# Minibinder designs against L-dopachrome isomerase

The target is L-dopachrome isomerase from Gammaproteobacteria.

Target sequence: MPYLKIDTNVSLSYDQKEELMIACSQLLSQLLQKPENYVMISVRAGAHMLFGGTTDPCAYLEFKSLGLPESSTPVFSEAVTKLLAKHTEIDKSRIYTEFSAPERHMWGWNGGTF

Starting binder: DEEKRRMLRAFRYAVKKYKKKYGGNYSKVIRAAAREAAESFGIYSLSDMNLIAFFYVLNVDLSGETFADLFR

Predicted complex (target, then binder):
């Protein structure tokens, strides 16, 4: 049920994307204390992005989970930003993360909802 | 600073301890290690998720490693 989507204008090699996705999957599992087999990671590198009037490196993250603890989003933001900056060298001031906790009936899985 | 380094050392020591106890259940290892390290410094009121995030950031800042590197 945890999902992290990463959009960035930084180009990443196949191996760099694999390493990033593996690290993200483990981090989300550990942060949310949910089995990693429920975690989905999506990386879209090399995108056309403009932020603050410039195409300098930037990223936009969508961090979603059922029951996402709203009181923890500041520390989750710091953790995912550190991870992404380490793997991409994007300045953390140019990384945004949107957090959301969908309602159960608005999330489908296995042909049903939660 | 010096206290943060001591906290990270306590956390990493606890990771080794709980790896022996829980094996490859990495989420359980990290949760237990974060709680034990935090309590050894008198921190009892923070949630497991906040502690895990705190030690993740501390580990990256002071060692340059991720949690994945702790289990390699």
């Amino acid at each position: 049920m945890p999902y992290l989507k990463i959009d960035t204008n930084v180009s990443l090699s196949y191996d760099q994307k694999e390493e990033l996705m593996i690290a993200c999957s483990q981090l989300l599992s550990q942060l949310l204390q949910k089995p990693e087999n429920y975690v989905m990671i999506s990386v879209r590198a090399g995108a056309h992005m403009l932020f603050g009037g410039t195409t300098d490196p930037c990223a936009y993250l969508e961090f979603k989970s059922l029951g996402l603890p709203e009181s923890s989003t500041p520390v989750f933001s710091e953790a995912v930003t550190k991870l992404l900056a380490k793997h991409t060298e994007i300045d953390k001031s140019r990384i945004y993360t949107e957090f959301s906790a969908p309602e159960r009936h608005m999330w489908g899985w296995n042909g049903g909802t939660f | 600073d010096e206290e943060k380094r001591r906290m990270l050392r306590a956390f990493r020591y606890a990771v080794k301890k709980y790896k022996k106890k829980y094996g490859g259940n990495y989420s359980k290892v990290i949760r237990a290690a974060a709680r034990e390290a935090a309590e050894s410094f008198g921190i009892y009121s923070l949630s497991d998720m906040n502690l895990i995030a705190f030690f993740y950031v501390l580990n990256v800042d002071l060692s340059g490693e991720t949690f994945a590197d702790l289990f390699r």

Nothing here is measured; every structure and outcome is a computed prediction.

## p.Ala53Asp + p.Tyr56Trp

Upon p.Ala53Asp + p.Tyr56Trp, the complex is predicted to form less readily. The edits add charge and aromatic bulk to binder helix 3. Neither this design nor the start docks convincingly, so contacts offer no explanation.

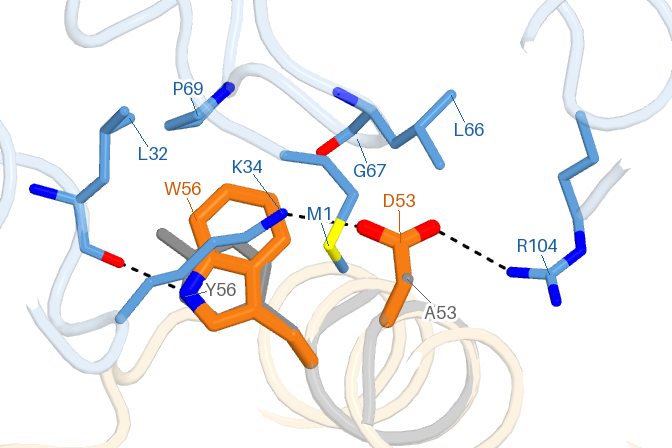
p.Ala53Asp + p.Tyr56Trp (old side chains gray, new orange), with the old binder overlaid on the new pose and target Leu32, Lys34 and Pro69 in blue. These views use one predicted model apiece and draw its polar contacts as dashes; the description keeps to bonds found in a majority of the models.

## p.Ser27Phe + p.Ala68Lys

p.Ser27Phe + p.Ala68Lys makes predicted binding weaker. An aromatic ring on binder helix 2 and a positive charge on helix 4 leave the placement uncertain. The start remains the running best.

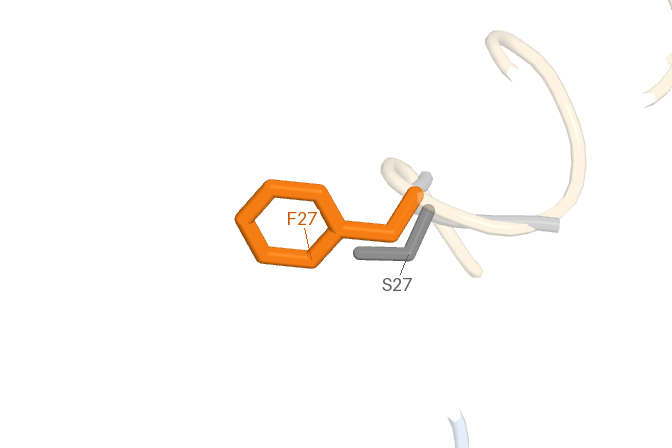
p.Ser27Phe, with the old binder overlaid on the new pose and no target residue near enough to draw.

## p.Ser27Asn + p.Ala68Val

Against the running best, p.Ser27Asn + p.Ala68Val likely wins on predicted binding. A credible pose appears. Binder Asn27, whose amide can both donate and accept, hydrogen-bonds to target Ser29 and the Lys34 backbone, while its own backbone bonds to Gln33. Binder Val68 rests against target Ala23 and Gln26. Either edit could be responsible, and both carry forward.

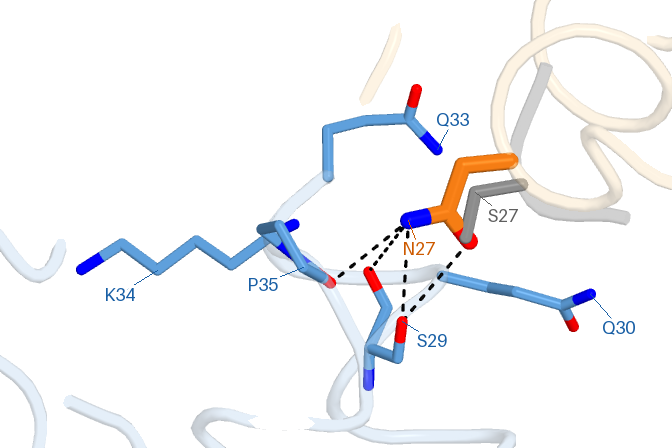
p.Ser27Asn beside target Ser29, Gln30, Gln33 and Lys34.

## p.Asn27Ser + p.Met49Pro + p.Val68Leu

For p.Asn27Ser + p.Met49Pro + p.Val68Leu, predicted affinity is flagged down. The pose becomes unreliable. The binder gives up the Asn27 amide and Met49, which lay against target Leu32, Pro69 and Phe76. Proline may also disturb helix 3, and leucine may fit position 68 less well.

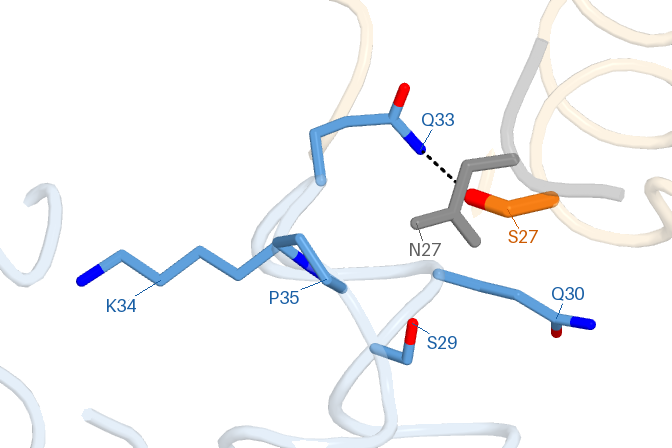
p.Asn27Ser beside target Ser29, Gln33 and Lys34.

## p.Arg31Tyr + p.Met49Leu + p.Tyr56Ala

Upon p.Arg31Tyr + p.Met49Leu + p.Tyr56Ala, the modelled complex forms far less readily. No dependable pose remains. Previously, Arg31 on binder helix 2 hydrogen-bonded to target Gln33, and Tyr56 covered target Leu27, Ala79 and Leu83. With flexible Met49 also replaced, the blame cannot be assigned.

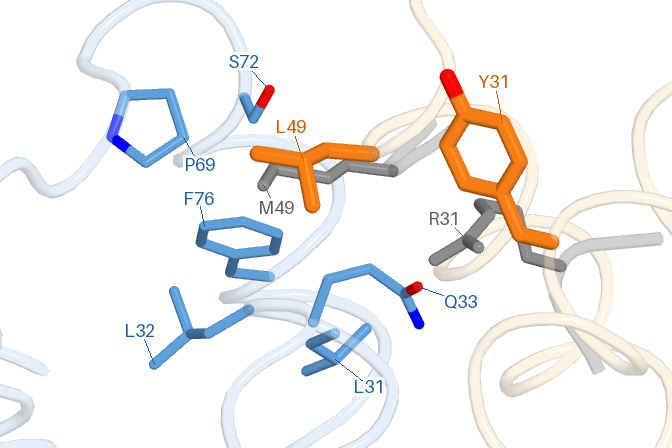
p.Arg31Tyr and p.Met49Leu near target Leu32, Gln33 and Phe76.

## p.Tyr26Lys + p.Val60Ile

p.Tyr26Lys + p.Val60Ile makes predicted binding stronger. On binder helix 3, Val60 only grazed target Lys86, whereas the longer Ile60 settles against Lys82, plausibly along its hydrocarbon stem. Binder position 26 stays marginal to target Gln26 and Gln30. Both edits are kept, although binder Tyr56 leaves target Leu83 and Val68 loses a backbone hydrogen bond to target Gln26.

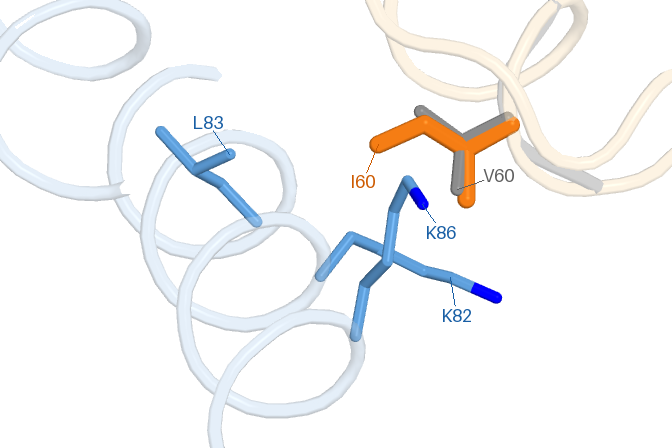
p.Val60Ile beside target Lys82, Leu83 and Lys86.

## p.Lys26Gly + p.Met49Gly + p.Thr66Ala

Against the running best, p.Lys26Gly + p.Met49Gly + p.Thr66Ala likely loses on predicted binding. Binder Gly49 merely skims target Leu31 and Phe76, loop residue Ala66 loosens from target Lys86, and Gly26 holds no contact. Lost packing and helix-weakening glycines probably outweigh new contacts with target Val75 and Leu83.

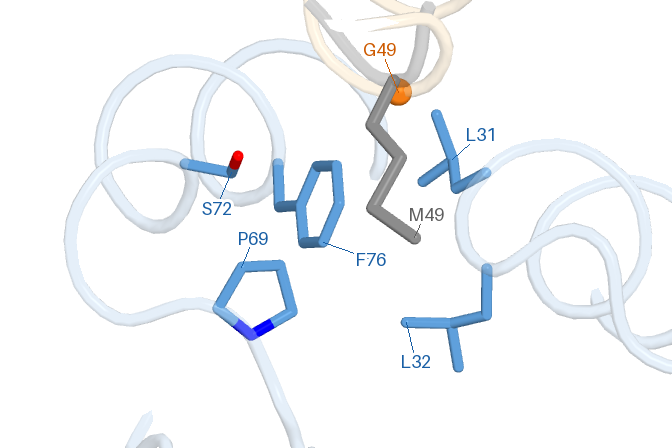
p.Met49Gly near target Leu32, Pro69 and Phe76.

## p.Ser47Leu + p.Asp61Glu

For p.Ser47Leu + p.Asp61Glu, predicted affinity is about flat. Binder loop position 47 remains peripheral to target Ser72. On helix 3, Glu61 preserves the salt bridge to target Lys82 and adds packing, but approaches the like charge of target Glu78. These effects may cancel, and neither edit is kept.

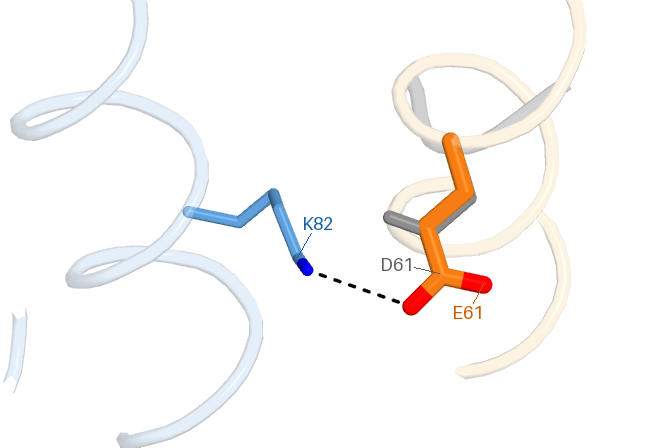
p.Asp61Glu beside target Lys82.

## p.Asn27His + p.Arg31Lys + p.Ile60Val + p.Asp61Ser

Upon p.Asn27His + p.Arg31Lys + p.Ile60Val + p.Asp61Ser, the complex is expected to form much less readily. The binder has no trustworthy placement. The edits alter its hydrogen-bonding partners for the target's Ser29–Lys34 stretch, together with the packing and charge pairing at target Lys82. Disturbing both sites may be too much.

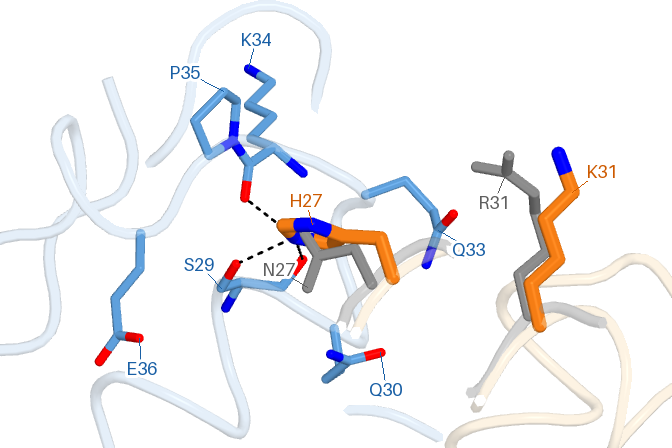
p.Asn27His and p.Arg31Lys near target Ser29, Gln33 and Lys34.

## p.Lys28Leu + p.Met49Gln + p.Glu65Asp

p.Lys28Leu + p.Met49Gln + p.Glu65Asp makes computed binding weaker. Binder Gln49 keeps target Phe76 but loses Leu32 and Pro69, perhaps because its polar tip fits that nonpolar patch poorly. Binder positions 28 and 65 stay at the fringe, and Asn27 loses its bond to the target Ser29 backbone.

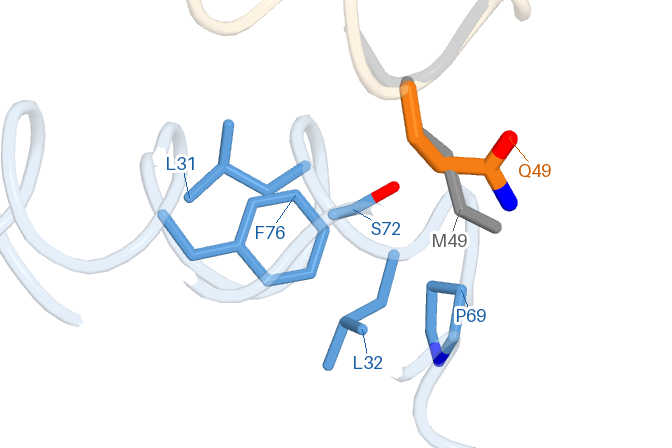
p.Met49Gln near target Leu32, Pro69 and Phe76.

## p.Asn27Ser + p.Asp61Ser + p.Phe71Leu

Against the running best, p.Asn27Ser + p.Asp61Ser + p.Phe71Leu likely loses on predicted binding. Binder Ser27 seems too short to sustain the asparagine's hydrogen bonds, and Ser61 offers target Lys82 a neutral hydrogen bond in place of a salt bridge. Position 71, on binder helix 4, makes only glancing contact either way.

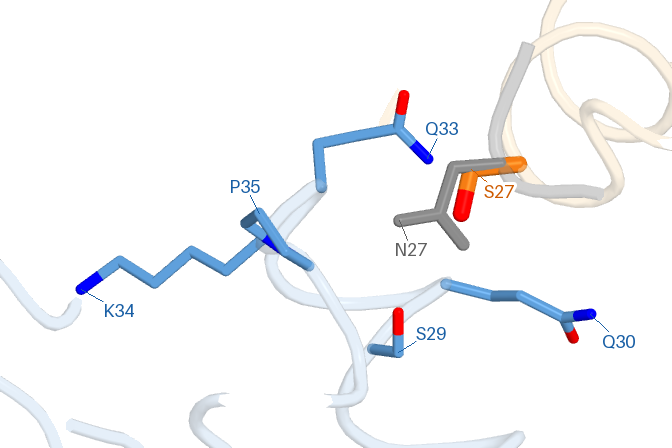
p.Asn27Ser near target Ser29, Gln30 and Gln33.

## p.Ile30Val + p.Met49Asn + p.Tyr56Ala

For p.Ile30Val + p.Met49Asn + p.Tyr56Ala, predicted affinity is flagged up. Binder Asn49 gives up target Leu32 but retains Pro69 and Phe76 and hydrogen-bonds to the Leu31 backbone. Its shorter reach may position the amide better than glutamine's did. On binder helix 2, Val30 still meets target Gln30.

Binder Ala56 sheds the tyrosine's packing, yet Ile60 and Thr66 now reach target Leu83 and Val68 reaches Ile22, suggesting that removing the ring allows a closer fit. All three edits carry forward.

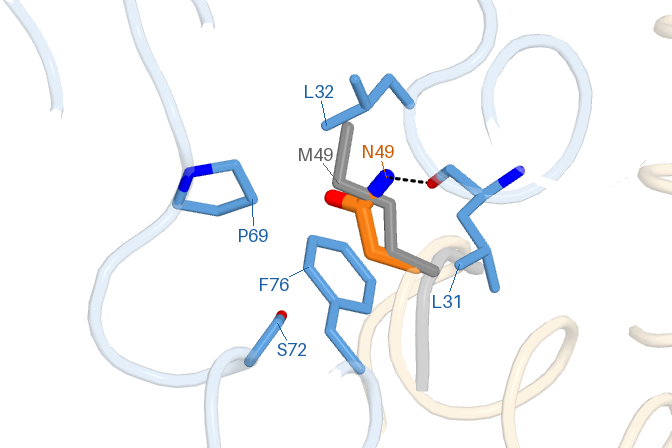
p.Met49Asn beside target Leu31, Pro69 and Phe76.

## p.Asn27Arg + p.Ile52Val + p.Thr66Ser

Upon p.Asn27Arg + p.Ile52Val + p.Thr66Ser, the modelled complex forms less readily. Binder Arg27 lies along target Ser29 and Gln33–Pro35 without the asparagine's hydrogen bonds. Val52, on binder helix 3, loses target Gln33, and Ser66 lacks threonine's packing against target Leu83 and Lys86. Each loss may contribute.

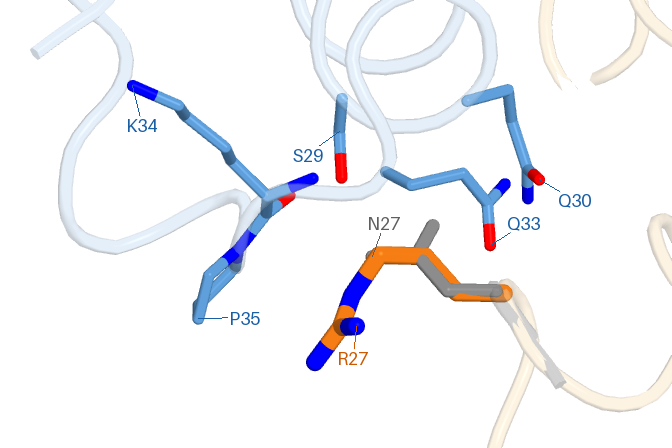
p.Asn27Arg beside target Ser29, Gln33, Lys34 and Pro35.

## p.Ala53Leu + p.Ile60Tyr + p.Thr66Ser

p.Ala53Leu + p.Ile60Tyr + p.Thr66Ser makes predicted binding far weaker. The pose is no longer reliable. Binder Ala53 sat against target Val75, and Ile60 against Lys82 and Leu83, so larger side chains may push the helices apart. Ser66 alone seems an unlikely cause, since the preceding design docks with it.

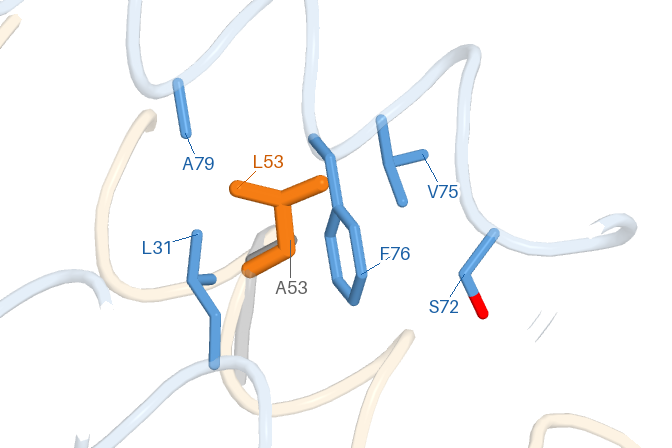
p.Ala53Leu, overlaid on the earlier design's pose, near target Val75, Phe76 and Ala79.

## p.Asp1Ser + p.Tyr13Arg + p.Leu46Lys + p.Asn59Leu

Against the running best, p.Asp1Ser + p.Tyr13Arg + p.Leu46Lys + p.Asn59Leu likely wins on predicted binding. These positions, in the binder's loops and helices 1 and 3, hold no lasting target contact before or after, so any effect is presumably indirect. Elsewhere, binder Phe67 gains target Leu27, the Lys26 backbone bonds to target Gln30, and Asn27 trades the target Lys34 backbone for that of Ser29. All four edits are kept.

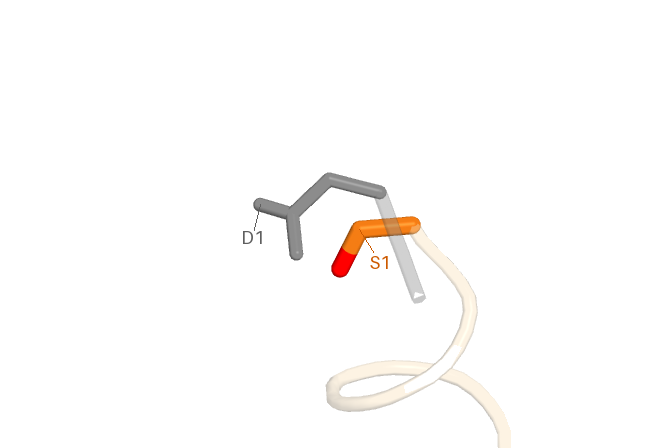
p.Asp1Ser, with no target residue near enough to draw.

## p.Phe54Tyr + p.Val57Ile

For p.Phe54Tyr + p.Val57Ile, predicted affinity is essentially flat. On binder helix 3, Tyr54 just brushes target Val75, while Ile57 covers the same target Glu78, Ala79 and Lys82 as valine did. The running best stands.

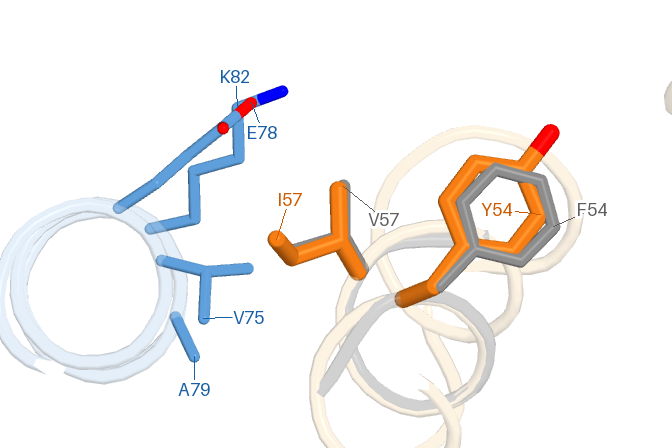
p.Phe54Tyr + p.Val57Ile beside target Val75, Glu78, Ala79 and Lys82.

## p.Met7Gln + p.Ala32Leu + p.Val57Ile

Upon p.Met7Gln + p.Ala32Leu + p.Val57Ile, the complex is predicted to form more readily. Binder Ile57 again keeps valine's partners, and positions 7 and 32, on helices 1 and 2, make no persistent target contact. Contacts do not explain the gain, though better support of the binder's fold is possible. The edits are kept.

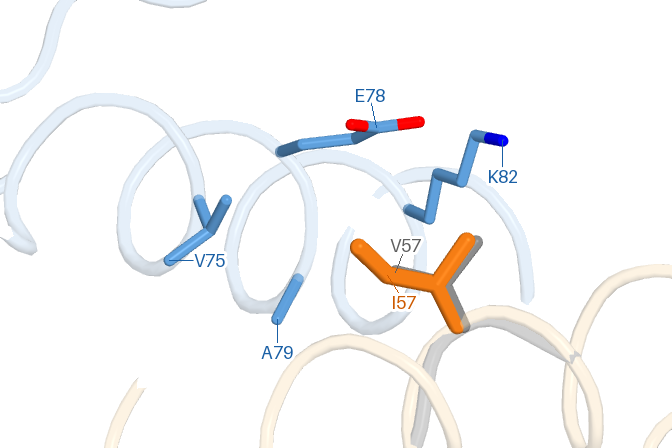
p.Val57Ile beside target Glu78, Ala79 and Lys82.

## The overall best and what the target favors

This last design is the overall best, with a confidently modelled interface and far better predicted binding than the start.

Final binder: SEEKRRQLRAFRRAVKKYKKKYGGNKNKVVRLAAREAAESFGIYSKSDNNLIAFFAILLIDLSGETFVDLFR

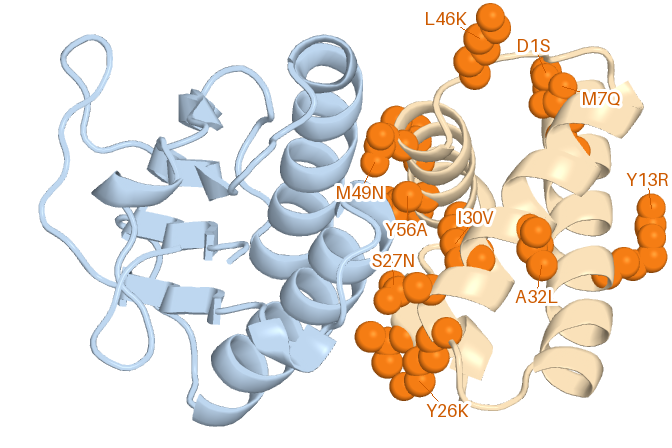
The final complex, with the target pale blue, the binder pale orange and side chains changed from the start as orange spheres.

Along the target's Ser29–Gln33 stretch, the predictions favor hydrogen-bonding side chains: binder Asn27 for Ser29 and Gln30, Arg31 for Gln33, and Asn49, which bonds to the Leu31 backbone while resting on Pro69 and Phe76. Binder Val30 and Ile52 pack alongside, and Asn50 bonds to target Ser72.

Along the target's Val75–Lys86 helix, they favor compact nonpolar residues, namely binder Ala53, valine or isoleucine at 57, and Ile60, with an acid at 61 for target Lys82 and the Gly64 backbone bonding to Lys86. Binder Phe67 and Val68 cover target Ile22, Gln26, Leu27 and Gln30.

The predictions discourage replacing binder Asn27, placing glycine, proline, leucine or glutamine at 49, adding large side chains at 53 and 60, neutralizing 61 and shrinking Thr66. Every design changes several residues together, so these preferences remain inferences.